# A minibinder against a Helicobacter large polyvalent protein-associated domain

The starting design is a 65-residue minibinder that rests a helix and two strands against its target, a large polyvalent protein-associated domain-containing protein from Helicobacter.

Target sequence: METITITTQGTQNIRDLRSEAHRAIDSILNQKITNKNDGRVAQLSANGRDKILSGEALKKSINNDFSKEEHFKASKHIKELYENSILQKSHQDTKSKDIKQTHRYLADTKINNKEAQVLLTIREVIEHGNRIYSLELQEIRPMPNAKPTPS

Starting design: QRRSRRGRLSEDEEDDEEYDRRYRERRRRGPVIVRDEQGVLYYLDEDDLPSLSPEAREEYRRRRQ

Predicted structure:
Amino acid sequence: METITITTQGTQNIRDLRSEAHRAIDSILNQKITNKNDGRVAQLSANGRDKILSGEALKKSINNDFSKEEHFKASKHIKELYENSILQKSHQDTKSKDIKQTHRYLADTKINNKEAQVLLTIREVIEHGNRIYSLELQEIRPMPNAKPTPS
Amino acid sequence: QRRSRRGRLSEDEEDDEEYDRRYRERRRRGPVIVRDEQGVLYYLDEDDLPSLSPEAREEYRRRRQ
Repeated sequence: METITITTQGTQNIRDLRSEAHRAIDSILNQKITNKNDGRVAQLSANGRDKILSGEALKKSINNDFSKEEHFKASKHIKELYENSILQKSHQDTKSKDIKQTHRYLADTKINNKEAQVLLTIREVIEHGNRIYSLELQEIRPMPNAKPTPS
Repeated sequence: QRRSRRGRLSEDEEDDEEYDRRYRERRRRGPVIVRDEQGVLYYLDEDDLPSLSPEAREEYRRRRQ
């Protein structure tokens, strides 16, 4: 499994960071993105882009000790992160007439000098017999502490 | 200029509020699945409308109905 390395340089205001991320993500909107580990094909909508670029998503990253630069830089890699991510669990997500499943994926990454995990969510959307998998970036979090075991 | 309002928001806070407002508005009308003439499926919302062909916009409207 390949670990994606993300680095940031300097300081920028949120407007510029968001604008850069917006343009980068716009280049992959509605494209089919295949997970390299299980072959699941997903796509990112404008709604998914706006969710990760929102102030609420940024606050979550800040609360997890990632800078605004780190948050927006990582979001620009959502395609590569999904491609290399690993399915963790799936569950039924709704009681509506359209049966939906949610699939949770983890991608390991290194952001500057910090080991991190990116939590990605795939929602199965079914409308009138048509099905797509909608990709969202849910959270950037520190890698769980692994206690070193002396050999 | 002084006002009896709360303190002024920073430039970053203003950007966050504006972006979140648009996101909440869009969330109420989430994307829909649209099939083009070639059978390819897309997952589109209102932000996609300006970049769509007139045919795709009309198909979006039908799905949104």

All structures and binding outcomes here are computed, with no affinity measurements behind them.

Along the binder's second helix, D12, D15 and D16 pair with target K68, R15 and R18, while Y19 and Y23 lie around target D50. The binder's strands lay I33, L41 and Y43 over a patch around target I132, and D47, in its third helix, pairs with target R49. Each variant is made from the working design, the best so far, and compared with it.

## The second helix and the strand patch

The predicted consequence of D16N/Y23W is stronger binding. Binder residue 16 trades its salt bridge to target R18 for a hydrogen bond and adds contact with target I14. The larger ring at 23 still covers target D50 and K51, but also reaches S54 and hydrogen-bonds to N47. Elsewhere, binder D48 gains a hydrogen bond to the backbone of target A46, while binder Y43 and D45 lose hydrogen bonds. Either mutation could be responsible, and both enter the working design.

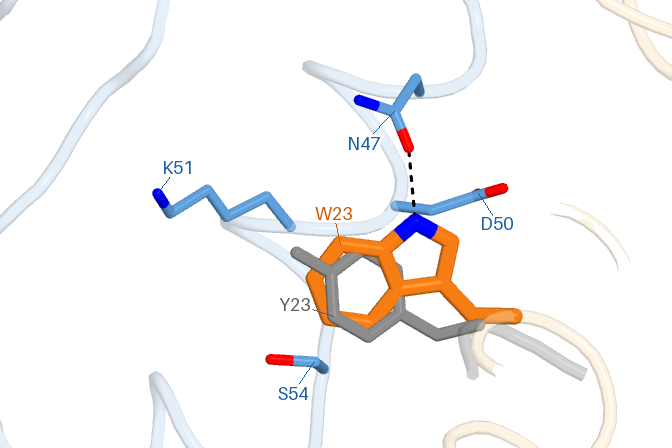
Y23W beside target N47, D50, K51 and S54, with the old side chain gray, the new one orange and the target's residues blue. Each close-up shows one of several predicted models, with close polar atoms joined by dashes; the description keeps to bonds found in a majority of the models.

The computed verdict on W23M/I33E is reduced binding. Methionine gives up target N47 and K51. Glutamate loses the isoleucine's contacts with the target strands and brings a negative charge near target E127. Lost packing and repulsion are both plausible causes, and the pair is dropped.

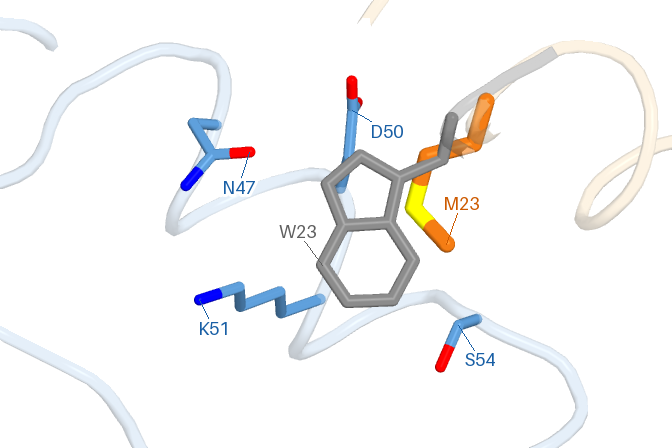
W23M beside target N47, D50, K51 and S54.

For Y43M/D48N, the bottom line is poorer predicted binding. In the working design, Y43 lies against target V125, I132 and S134, and D48 hydrogen-bonds to target N30 and the A46 backbone. The variant cannot be placed reliably on the target, so there are no new contacts to explain the loss. Neither mutation is kept.

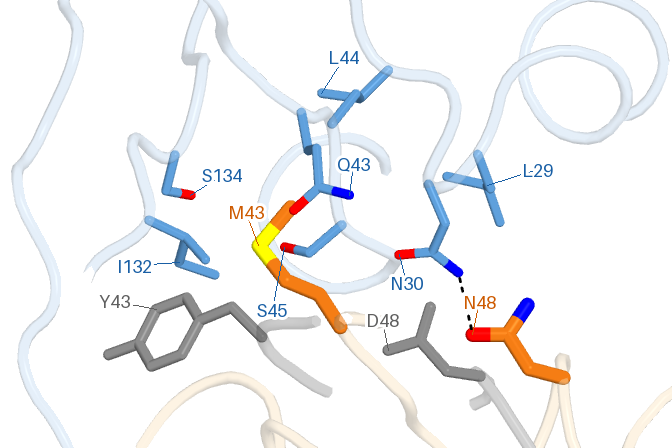
Y43M/D48N among target residues including N30, S45, I132 and S134.

With D12M/I33V in place, the binder is predicted to roughly match the working design, which stays unchanged. Residue 12 exchanges its salt bridge to target K68 and hydrogen bond to the I14 backbone for nonpolar contact with target L58 and I62, perhaps an even trade. The smaller valine still touches target E127 and I132.

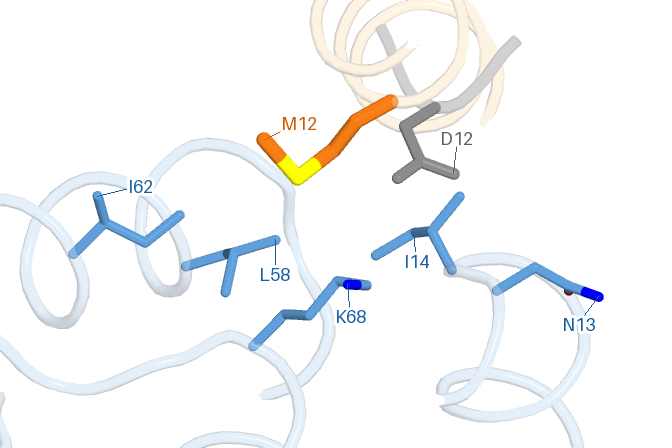
D12M beside target I14, L58, I62 and K68.

Should the binder carry Y19E/I33Q, its affinity is expected to fall sharply. Binder Y19 normally nestles among target R18, H22, L53 and S54 and hydrogen-bonds to D50, while binder I33 covers the strand patch. No dependable bound arrangement emerges, and the variant is set aside. Replacing a ring with an acid beside target D50 could be costly, though the paired mutations cannot be separated here.

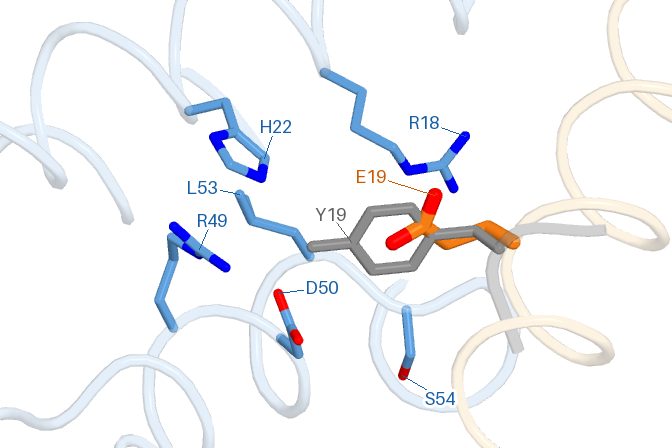
Y19E among target R18, H22, D50, L53 and S54.

The I33N variant is predicted to keep about the same affinity. Asparagine makes no lasting contact where isoleucine touched target V125, E127, N130 and I132. That packing therefore seems dispensable, which points to Y19E as the likelier cause of the preceding loss. The working design retains I33.

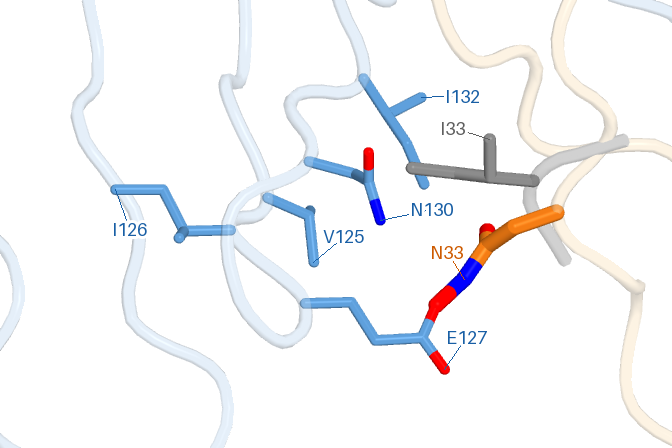
I33N beside target V125, E127, N130 and I132.

## Around target N30, A46 and D50

The modelled consequence of D48E is greatly weakened binding. Aspartate fits against target A46, hydrogen-bonding to its backbone and to target N30, whereas the glutamate variant has no trustworthy placement. Because the charge is the same, the extra methylene probably spoils a close geometric fit. Binder D48 stays.

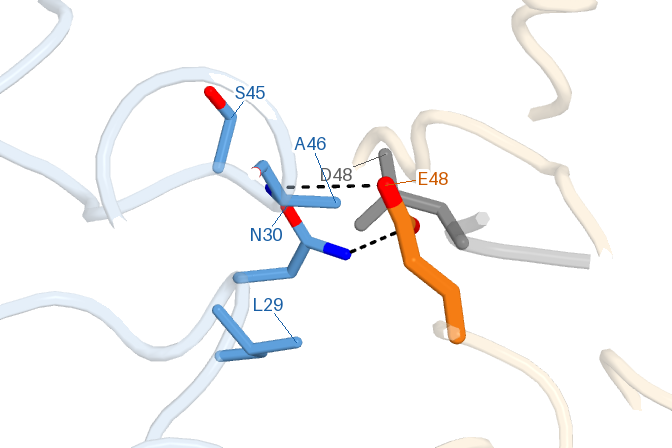
D48E beside target L29, N30, S45 and A46.

The verdict on the reversion W23Y is essentially unchanged predicted binding. Tyrosine keeps contact with target D50 and K51 but loses N47 and S54. This variant differs from the start only by D16N, suggesting that the asparagine supplies much of the earlier gain. W23 remains in the working design.

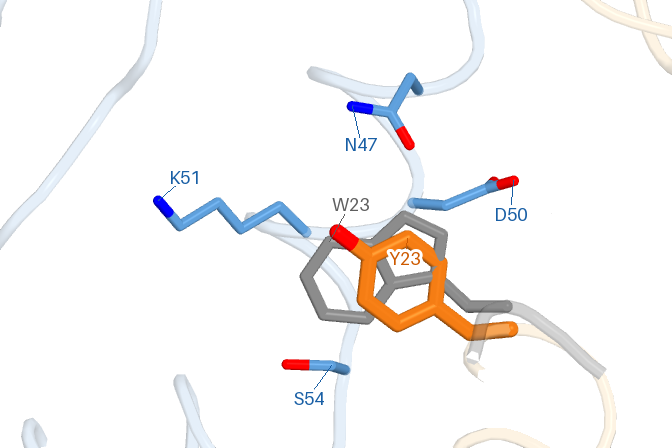
W23Y beside target N47, D50, K51 and S54.

The bottom line on N16S/D47R is little change in computed binding. Serine preserves the hydrogen bond to target R18. Reversing the charge at binder position 47 moves its salt bridge from target R49 to D50, so these neighbours appear able to accommodate either sign. Neither mutation is adopted.

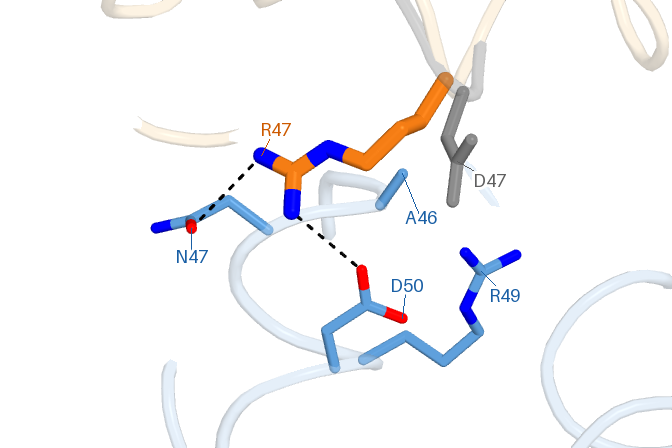
D47R beside target A46, N47, R49 and D50.

With Y42S/D48L in place, the binder is predicted to fall far short of the working design. Serine removes a ring that rests on target N30, and leucine's side chain cannot reproduce the aspartate's hydrogen bonds to target N30 and A46. The bound arrangement is uncertain, and the pair is discarded. The loss fits the sensitivity of position 48, although Y42S may contribute.

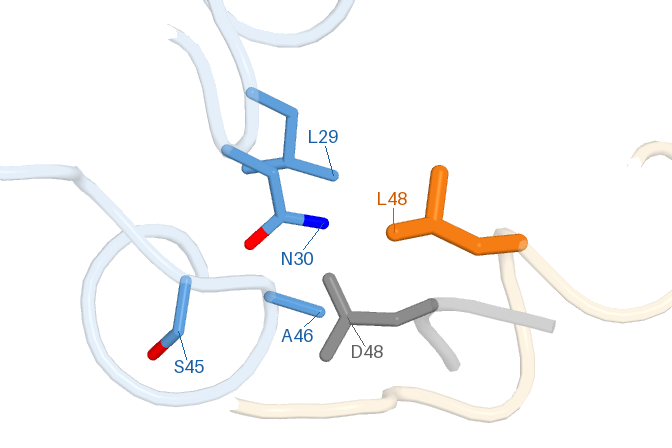
D48L beside target L29, N30, S45 and A46.

## The second strand and the helix facing target R18

Should the binder carry V40F/Y43L, its predicted affinity rises. Valine only grazes target K32, whereas phenylalanine lies against both K32 and Q43. Leucine keeps contact with target I132 but relinquishes V125 and S134. The added surface at 40 may outweigh the reduced contact at 43, though neither mutation is tested alone. Both are carried forward.

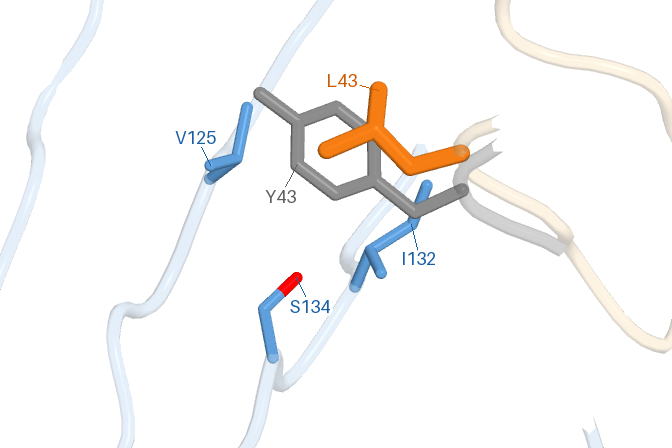
Y43L beside target V125, I132 and S134.

The D12E variant is expected to bind about as tightly as the working design. The longer acid maintains the salt bridge to target K68 and contact with I14 but loses the hydrogen bond to the I14 backbone. As with D12M, that bond appears unnecessary. Binder D12 is retained.

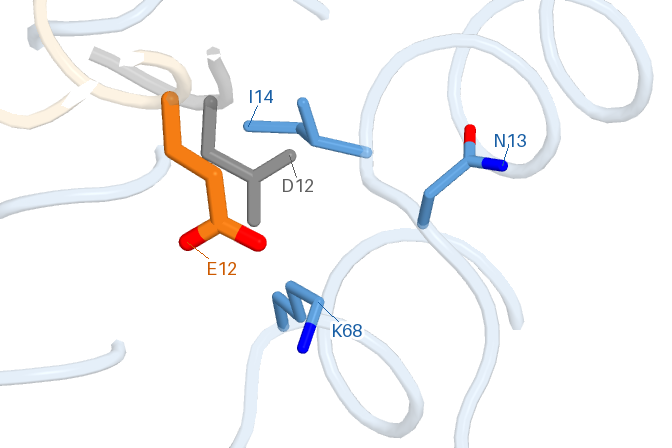
D12E beside target N13, I14 and K68.

The predicted consequence of Y19R is much weaker binding. The mutation removes the ring seated among target R18, H22, D50, L53 and S54, and no credible complex results. Although arginine could in principle pair with target D50, both charges tried here accompany large losses, suggesting that the site favors a neutral aromatic group. Binder Y19 stays.

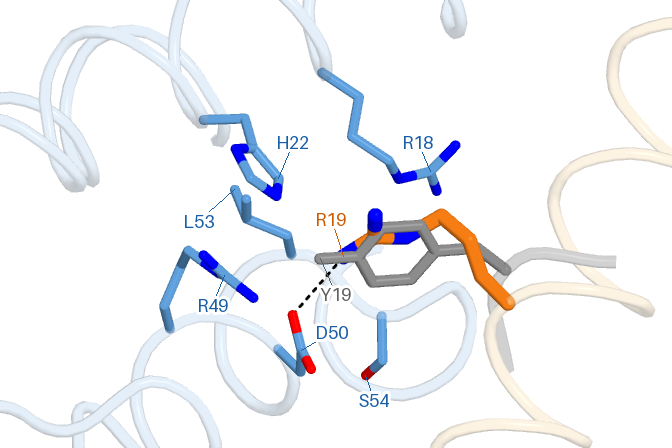
Y19R among target R18, H22, D50, L53 and S54.

For D15H, the computed verdict is roughly unchanged binding. Aspartate's salt bridges to target R15 and R18 give way to packing against I14 and R15 and a hydrogen bond to R18. Binder Y19 also gains a hydrogen bond to target H22, while binder D12 loses its pairing with target K68. These exchanges may cancel, and the mutation is not taken up.

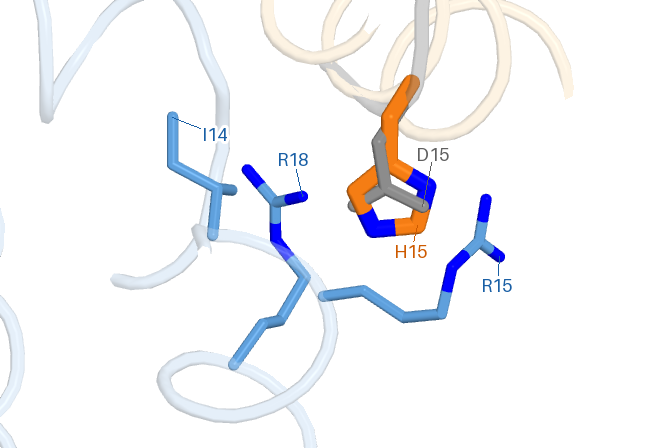
D15H beside target I14, R15 and R18.

The bottom line on Y42H is greatly improved predicted binding. Histidine keeps the tyrosine's contact with target N30 and adds a hydrogen bond to target Q43. Its compact ring probably places a nitrogen at a suitable distance from that partner. The gain comes despite a lost salt bridge between binder R24 and target E56, and H42 joins the working design.

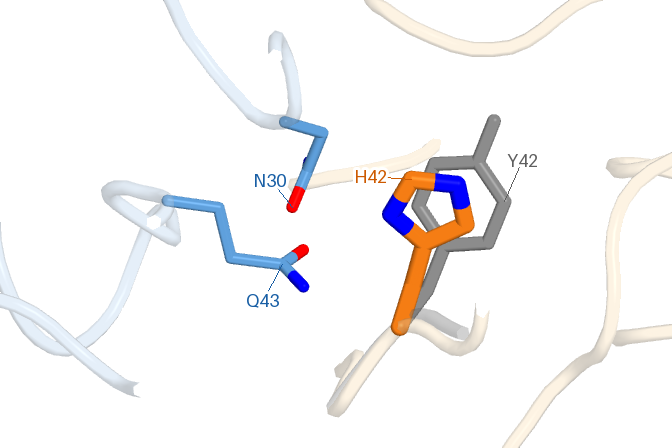
Y42H beside target N30 and Q43.

With D15E/D45Y in place, the binder is predicted to outperform the working design. Glutamate keeps the salt bridge to target R15 but loses the one to R18. In the loop after the second strand, tyrosine settles against target N47, which aspartate only brushed. Binder R27 also gains packing and a hydrogen bond there. Better coverage of target N47 may explain the gain, but the mutations are judged, and kept, together.

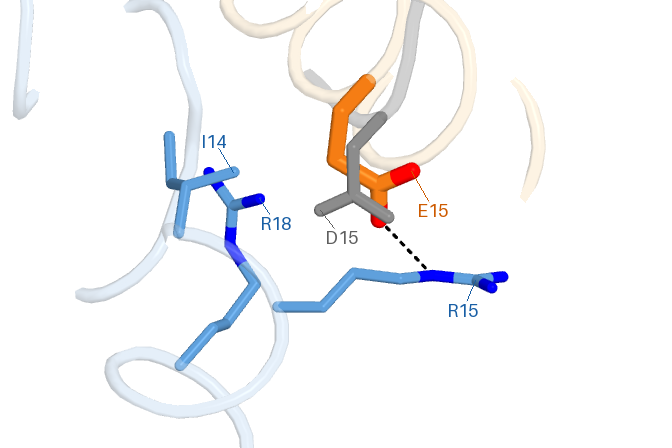
D15E beside target I14, R15 and R18.

## The interface as a whole

The best design carries D15E/D16N/Y23W/V40F/Y42H/Y43L/D45Y. It is predicted to bind far better than the start, and its interface is modelled with confidence.

Final design: QRRSRRGRLSEDEEENEEYDRRWRERRRRGPVIVRDEQGFLHLLYEDDLPSLSPEAREEYRRRRQ

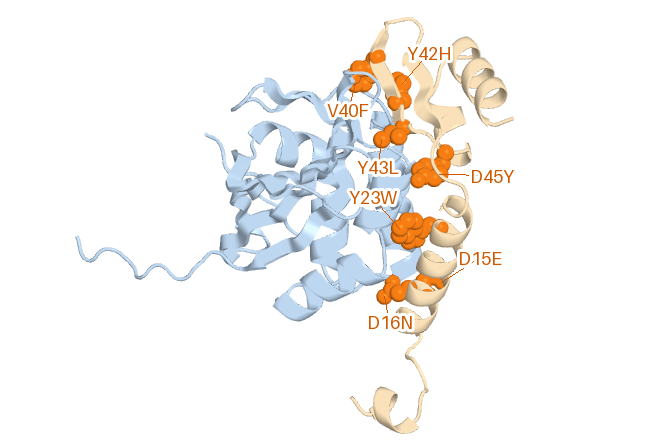
The final complex, with the target pale blue, the binder pale orange and side chains that differ from the start as orange spheres.

Above all, the predictions favor a binder with tyrosine at 19 against the target helices, histidine at 42 between target N30 and Q43, and a short aspartate at 48 reaching target N30 and the A46 backbone. They also support a neutral hydrogen-bonding residue at binder position 16 and accept either tyrosine or tryptophan at 23. Binder F40 with L43, and E15 with Y45, are favored as pairs.

Binder positions 12, 15, 33 and 47 tolerate varied side chains, although an acid at 33, beside target E127, is suspect, as is losing the ring at 23. The clearest things to avoid are a charged replacement for binder Y19 and any substitution of binder D48, where even glutamate causes a large predicted loss.